The target is a copper(I)-binding protein from Gammaproteobacteria, and the binder is a 70-residue minibinder.

Target sequence: MKYCSSLLGLALGLSSLSAFANVDLHDAYARAMPPSAPNSAAFMTLENTTSNNISLISATSPAAGKVELHSHVMHDGLMKMRQVKEIEVPANGKVVLEPGGLHVMFFDLASPMKEGNEVLLSLTFSDGSKINQNIPVKKIMMGKMHKHKSKDHH

Starting binder, the first baseline: DIDEDFAEVNKYLRKKDLKKAEELVKKRLKGDKKAANKILNLIKSYEKSGFDESMLAFLLLEIYEAFQNQ

Predicted structure:
Amino acid sequence: MKYCSSLLGLALGLSSLSAFANVDLHDAYARAMPPSAPNSAAFMTLENTTSNNISLISATSPAAGKVELHSHVMHDGLMKMRQVKEIEVPANGKVVLEPGGLHVMFFDLASPMKEGNEVLLSLTFSDGSKINQNIPVKKIMMGKMHKHKSKDHH
Amino acid sequence: DIDEDFAEVNKYLRKKDLKKAEELVKKRLKGDKKAANKILNLIKSYEKSGFDESMLAFLLLEIYEAFQNQ
């Protein structure tokens, strides 16, 4: 009993970053962009296995000066992008952030979003939990890689 | 090259020279009328938003994706 107080203090400090998230992060990536691009986006699946609705309420990254939650909306027959306050992950459900839908926007990039690199993404949820995870930077693969890499057809 | 064409389109969009941005998009996406029309509609949305910086950010993502799929 006398030996645990100092060790517990250190362990608590180390465990505060990501160990207690109630929402699971799947298939997260950031979009690769050319060196001149001032912005990028991140996409992911958020899964909530709890019986309570939990919302993603903020995101940050040292790779960007500003990170926002965004959605597409139709206004006067034109598609517009709009910042949203939160993205709900329903109880016992999931939400997908994907190109053309809900997404995380990176603004004022500190360095280029180069394919093959990683970026740190920090997510904060309405239940006070957090995820801190390096996510890969990828090109968007809309069947192009499959067609182009099918060189066996030569 | 795709990165140079992207940089040039970004330059025209930031200067609000939408005619030149549209010309380069049409040239780069020649032969993919669906992709070209999608981007032209997004340029219109950028203009109608009052040149909102968030709309520009989204537009640039879509332009680069369209250029890569050529």
């Amino acid at each position: 009993m006398k030996y645990c107080s100092s060790l517990l203090g250190l362990a608590l400090g180390l465990s505060s970053l990501s160990a207690f998230a109630n929402v699971d992060l799947h298939d997260a990536y950031a979009r690769a962009m050319p060196p001149s691009a001032p912005n990028s986006a991140a996409f992911m699946t958020l899964e909530n296995t709890t019986s309570n609705n939990i919302s993603l309420i903020s995101a940050t990254s040292p790779a960007a000066g500003k990170v926002e939650l965004h959605s597409h909306v139709m206004h006067d027959g034109l598609m517009k992008m709009r910042q949203v306050k939160e993205i709900e992950v329903p109880a016992n459900g999931k939400v997908v952030l994907e190109p053309g839908g809900l997404h995380v926007m990176f603004f004022d990039l500190a360095s280029p979003m180069k394919e093959g690199n990683e970026v740190l993404l920090s997510l904060t949820f309405s239940d006070g939990s957090k995820i801190n995870q390096n996510i890969p930077v990828k090109k968007i693969m809309m069947g192009k890689m499959h067609k182009h890499k099918s060189k066996d057809h030569h | 090259d795709i990165d140079e064409d992207f940089a040039e389109v970004n330059k025209y969009l930031r200067k609000k020279d939408l005619k030149k941005a549209e010309e380069l998009v049409k040239k780069r996406l020649k032969g993919d009328k669906k992709a070209a029309n999608k981007i032209l509609n997004l340029i219109k949305s950028y203009e109608k938003s009052g040149f909102d910086e968030s709309m520009l950010a989204f537009l640039l993502l879509e332009i680069y994706e369209a250029f890569q799929n050529q």

Every structure and every binding outcome described here is computed, and none has been measured.

The first candidate carries F58Y. In the baseline, binder F58 sits on helix 4 and rests against target H72, M79 and M81. On this prediction, F58Y would make binding no different, so F58 stays. Y58 still lies against H72 and M81 but loses M79, while binder Q68 gains a contact with target K139. Tyrosine keeps the aromatic ring and adds a polar hydroxyl, which probably explains why so little changes.

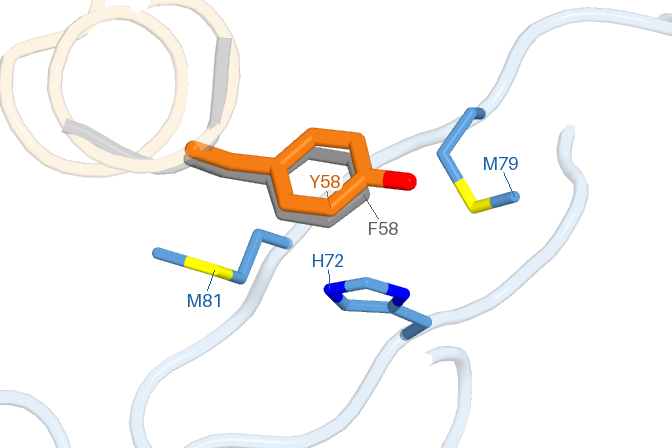
Close-up of F58Y, with the old side chain in gray, the new one in orange and target residues H72, M79 and M81 in blue. Throughout, dashed lines are the polar contacts of just the one model drawn; the text follows the consensus of the predictions, so the two can differ.

The next candidate combines A7L/K44R/L60F. Binder A7, on helix 1, only grazes target S36; K44, on helix 3, has no steady partner; L60, on helix 4, lies against target P38. The predicted binding call for A7L/K44R/L60F against the target is a loss, and the baseline is unchanged. L7 makes fuller contact with S36, R44 brushes L78, and F60 keeps P38, but binder F6 loses target A37. The added bulk may disturb the neighboring packing, though the three mutations cannot be separated.

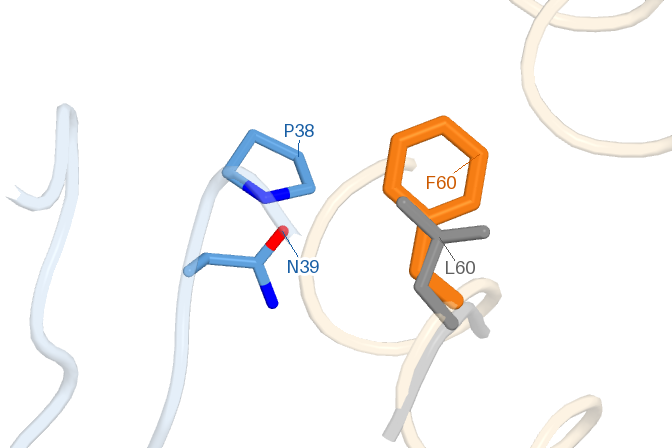
Close-up of L60F, with target residues P38 and N39.

E65Q replaces a helix 4 glutamate that forms a salt bridge with target R31. Introduce E65Q and what you get is no shift in predicted binding; E65 is retained. Q65 hydrogen-bonds to R31 and also lies against target I140. Glutamine gives up the negative charge but stays polar, so the new contacts plausibly make up for the lost salt bridge.

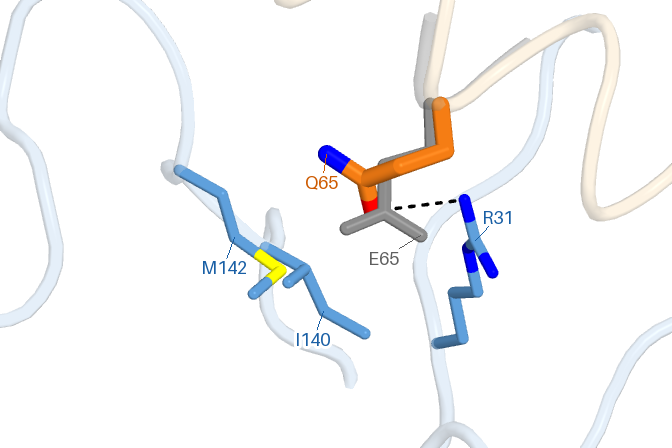
Close-up of E65Q, with target residues R31, I140 and M142.

A57Y/E62R/Y64V changes three positions on helix 4. Binder A57 touches target N39 and F107 and makes a backbone hydrogen bond to N39, E62 has no steady partner, and Y64 covers target M33 and P34. As a variant of the baseline, A57Y/E62R/Y64V is a weaker predicted binder of the target, and it is set aside. Y57 keeps the old contacts and adds P38 and M105, R62 comes marginally near G100, and V64 still covers M33 and P34. Elsewhere, binder D3 trades P34 for P35, and F6 loses M33. More contacts at position 57 do not bring stronger predicted binding here; a large ring in place of a small alanine may crowd the interface, but the grouping leaves the cause open.

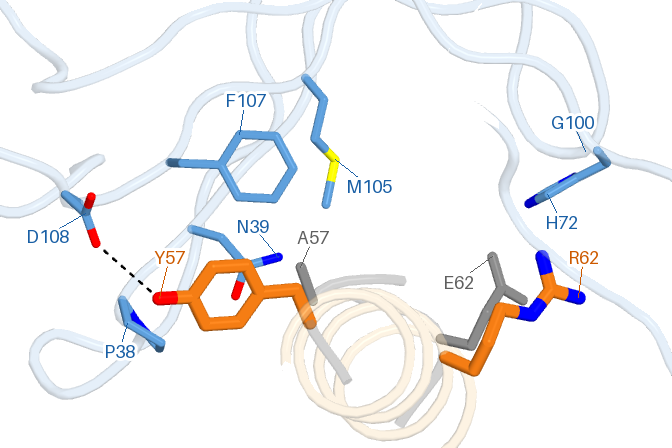
Close-up of A57Y and E62R, with target residues P38, N39, H72, G100, M105, F107 and D108.

N10A/L61H/Q70N follows. Binder N10, on helix 1, lightly touches target S36 and P38, and Q70, at the C-terminus, has no steady partner. L61, on helix 4, lies against target R31, M33, S40 and M105, and its backbone hydrogen-bonds to R31. The complex between the target and the N10A/L61H/Q70N variant is predicted to bind less tightly than the baseline, which therefore stands. A10 loses its light contacts and N70 gains none. H61 hydrogen-bonds to R31 and N39 and adds A41 to its neighbors, while binder F6 loses M33, A57 loses its backbone hydrogen bond to N39, and E53 gains F107. The new polar contacts do not explain the decline, and no single mutation can be blamed.

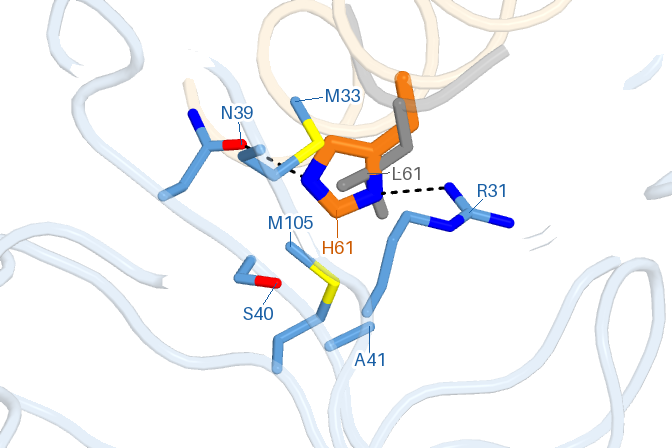
Close-up of L61H, with target residues R31, M33, N39, S40, A41 and M105.

A57N/L61Y/Q70N again alters positions 57 and 61, where the baseline has A57 against N39 and F107 and L61 against R31, M33, S40 and M105, together with the unengaged Q70. What is modeled in this case is A57N/L61Y/Q70N, and it appears to impair binding to the target severely; the baseline is kept. The prediction does not settle on a trustworthy placement of the binder, so no new contacts can be read from it. Two larger, polar side chains at the center of helix 4 may fit poorly together, but that remains a guess.

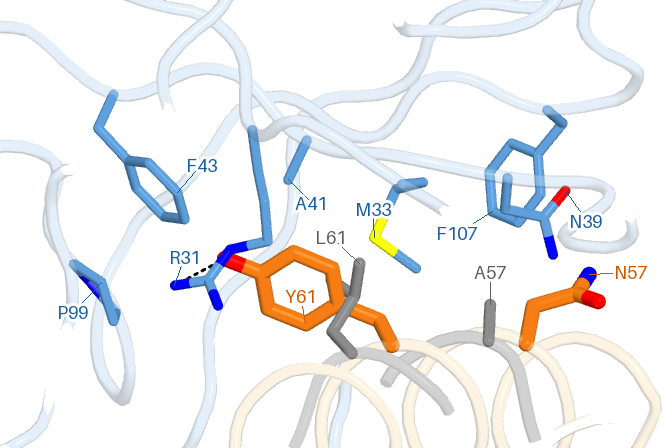
Close-up of L61Y and A57N, with target residues R31, M33, N39, A41, F43, P99 and F107.

L61P tests the same leucine, with its backbone hydrogen bond to R31 and its contacts with R31, M33, S40 and M105, on its own. On this prediction, L61P would make binding much weaker, and L61 remains. Again the model gives no reliable arrangement of the complex. Proline lacks the backbone hydrogen that a helix normally uses, so it probably disturbs helix 4 in the middle of the interface.

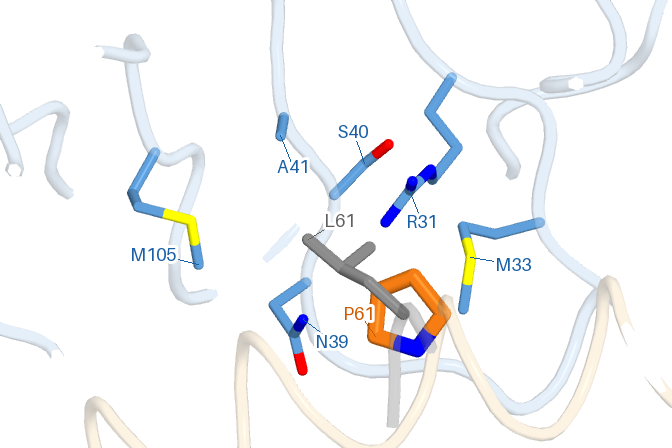
Close-up of L61P, with target residues R31, M33, N39, S40, A41 and M105.

S45I/E65Y/Q68Y spans helices 3 and 4. Binder S45 lightly touches target L78 and M79, E65 holds its salt bridge with R31, and Q68 just reaches K139. The predicted binding call for S45I/E65Y/Q68Y against the target is a loss, so the baseline does not move. I45 lies against L78, Y65 against I140 and M142, and Y68 against K139. The salt bridge is gone, yet E65Q also removes it without a predicted penalty. The contacts do not show which of the three bulkier side chains, if any one alone, is responsible.

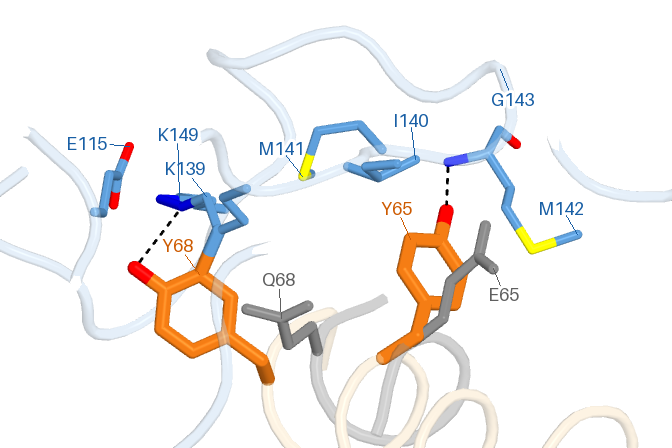
Close-up of E65Y and Q68Y, with target residues E115, K139, I140, M141, M142, G143 and K149.

E53Y acts near the start of helix 4, where binder E53 makes only slight contact with target F107. Introduce E53Y and what you get is no shift in predicted binding; E53 stays. Y53 touches F107 just as slightly. The new ring finds no firm partner, which is consistent with the flat result.

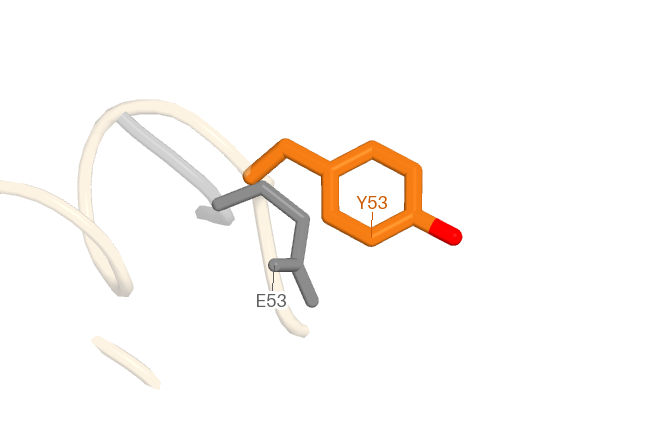
Close-up of E53Y, with no target residue close enough to be drawn.

R14K/R28K/S54D makes two like-for-like swaps and introduces one new charge. Binder R14, on helix 1, grazes target P38; R28, on helix 2, has no steady contact; S54, on helix 4, lightly touches E68, H70, M81 and F107. As a variant of the baseline, R14K/R28K/S54D is a weaker predicted binder of the target and is not carried forward. K14 loses P38, K28 remains unengaged, and D54 meets H70 but sits close to E68. Binder Y64 gains A32, and Q68 gains K139. Two negative charges side by side should repel, so S54D is a plausible contributor, though not an isolated one.

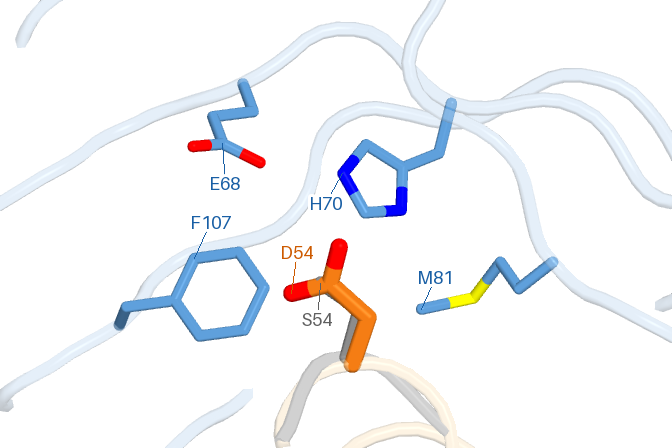
Close-up of S54D, with target residues E68, H70, M81 and F107.

L61Y now appears alone, replacing the leucine that lies against R31, M33, S40 and M105 and hydrogen-bonds to R31 through its backbone. The complex between the target and the L61Y variant is predicted to bind less tightly than the baseline, and L61 is retained. Y61 keeps all four neighbors, adds A41, and hydrogen-bonds to the backbone of S40 and A41. Binder F6 loses M33, and A57 loses its backbone hydrogen bond to N39. Tyrosine's bulk may cost more than its added contacts return.

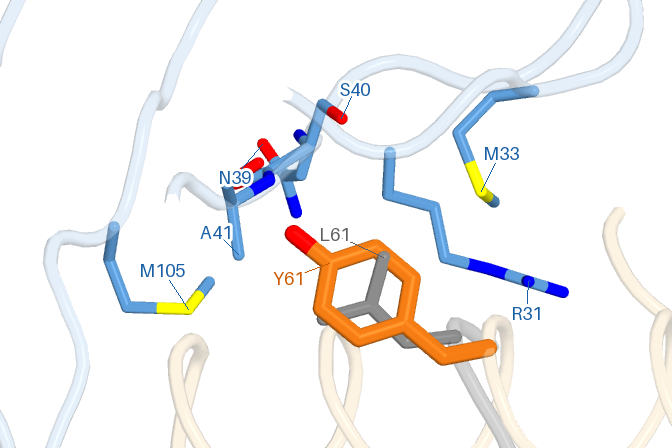
Close-up of L61Y, with target residues R31, M33, N39, S40, A41 and M105.

M55I changes a helix 4 methionine that lies against target K80. What is modeled in this case is M55I, and it appears to leave binding to the target unaffected, so M55 stays. I55 has only light contact with M79, K80 and M81. Both side chains are hydrophobic and similar in size, which likely makes them interchangeable here.

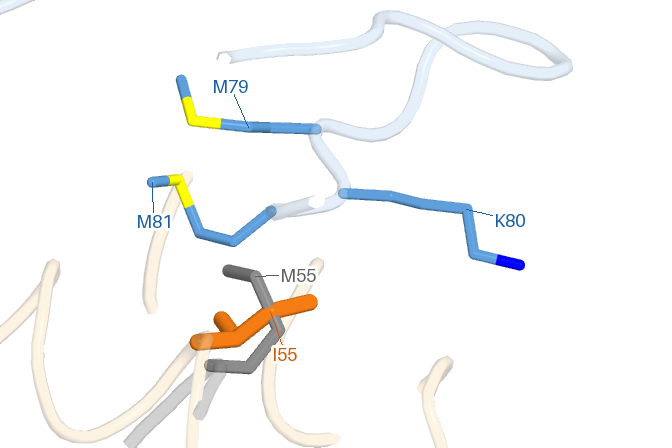
Close-up of M55I, with target residues M79, K80 and M81.

E65M removes the charge that pairs with target R31. On this prediction, E65M would make binding no different, and E65 remains in the baseline. M65 lies against target M142 instead. A hydrophobic contact probably stands in for the salt bridge, much as Q65 offsets its loss by other means.

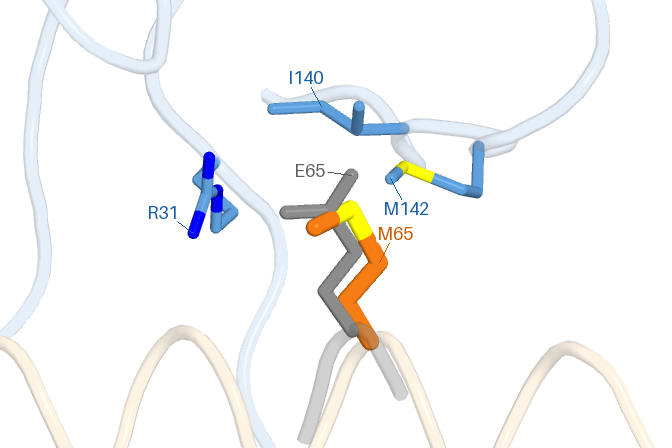
Close-up of E65M, with target residues R31, I140 and M142.

L56K/L61Q/E65Q places three polar side chains on helix 4. Binder L56 has no steady partner, L61 has its contacts with R31, M33, S40 and M105 and its backbone hydrogen bond to R31, and E65 has its salt bridge with R31. The predicted binding call for L56K/L61Q/E65Q against the target is a large gain, and this candidate becomes the new baseline. K56 still touches nothing steadily. Q61 hydrogen-bonds to R31, N39 and the backbone of S40 while staying against R31, M33 and S40; Q65 hydrogen-bonds to R31 and the backbone of I140. Binder E53 gains F107, and A57 gains M105 but loses its backbone hydrogen bond to N39. E65Q alone changes nothing in the earlier prediction, so the gain probably needs L61Q, L56K or the combination. Glutamine's polarity suits the hydrogen-bonding partners around position 61.

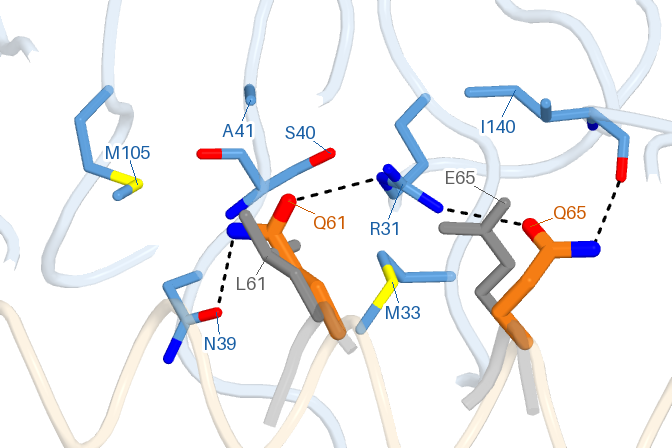
Close-up of L61Q and E65Q, with target residues R31, M33, N39, S40, A41, M105 and I140.

Y64W is made on that new baseline, where binder Y64 covers target M33 and P34. Introduce Y64W and what you get is an improvement in predicted binding, so W64 enters the baseline. W64 keeps M33 and P34 and hydrogen-bonds to the backbone of A32, while binder D3 loses P34. The larger aromatic surface and the added hydrogen bond may both help.

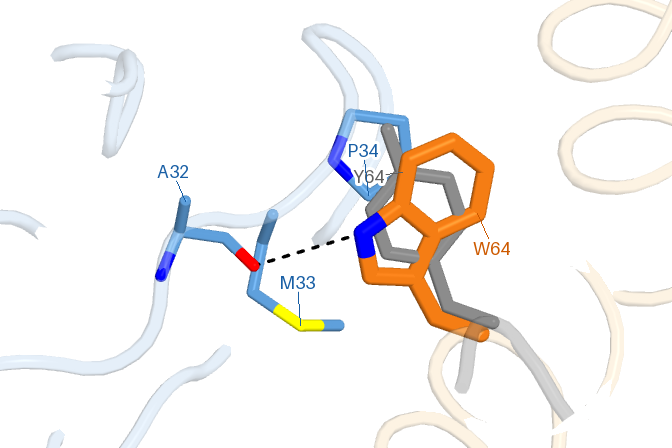
Close-up of Y64W, with target residues A32, M33 and P34.

V9A/E53R/W64A revisits that tryptophan, which contacts M33, P34 and the backbone of A32. Binder V9, on helix 1, has no steady partner, and E53 only skims F107. As a variant of the baseline, V9A/E53R/W64A is a stronger predicted binder of the target and replaces it. A9 remains without contacts. R53 forms a salt bridge with target E68 and lies against F107; A64 keeps M33 and P34 but loses the hydrogen bond to A32. Binder D3 gains P35, and F58 loses M79. The opposite charges of R53 and E68 offer a likely reason, though the mutations are not tested apart.

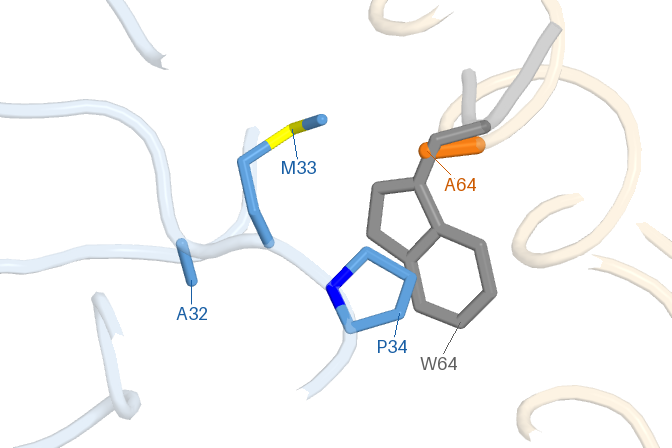
Close-up of W64A, with target residues A32, M33 and P34.

This last candidate is the best overall, with predicted binding far stronger than that of the starting design. It carries V9A, E53R, L56K, L61Q, Y64A and E65Q.

Final binder: DIDEDFAEANKYLRKKDLKKAEELVKKRLKGDKKAANKILNLIKSYEKSGFDRSMKAFLLQEIAQAFQNQ

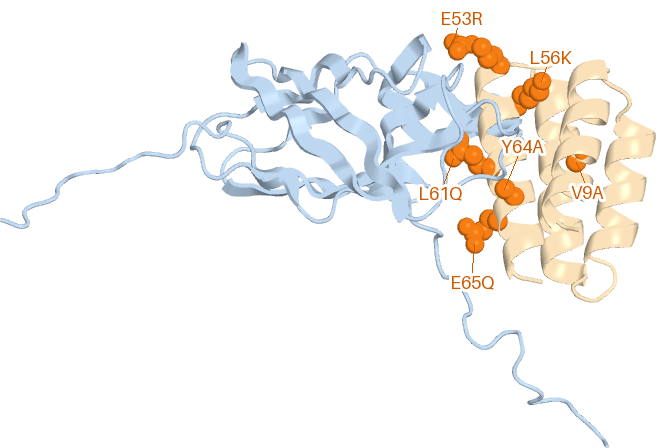
The whole final complex, with the target in pale blue, the binder in pale orange and the side chains that differ from the start as orange spheres.

The predictions favor a binder that lays helix 4 across the target, supported by F6 on helix 1. Hydrophobic side chains suit the positions facing the target's methionines and prolines: F6 against M33, P34 and A37, M55 against M79 and K80, F58 against H72 and M81, and L60 against P38. Modest changes of like character, F58Y and M55I, are tolerated.

Position 61 is the most sensitive. It appears to want a flexible polar side chain such as glutamine, which can reach R31, N39 and S40. Proline is the clearest thing to avoid, and tyrosine is also unfavorable by itself; histidine appears only in a weaker group. Position 65 is more forgiving: glutamate, glutamine and methionine perform alike when exchanged singly, while tyrosine is seen only in a losing combination.

Near target E68, a positive side chain at position 53 looks favorable and a negative one at 54 looks risky, although both were modeled alongside other mutations. Position 57 is best left as a small alanine, since its larger replacements occur only in weaker groups. Position 64 resists a simple rule: tryptophan improves on tyrosine, yet alanine belongs to the best design, so bulk there does not seem essential. The broader lesson is that adding contacts does not guarantee stronger predicted binding; size and charge must also suit the surroundings.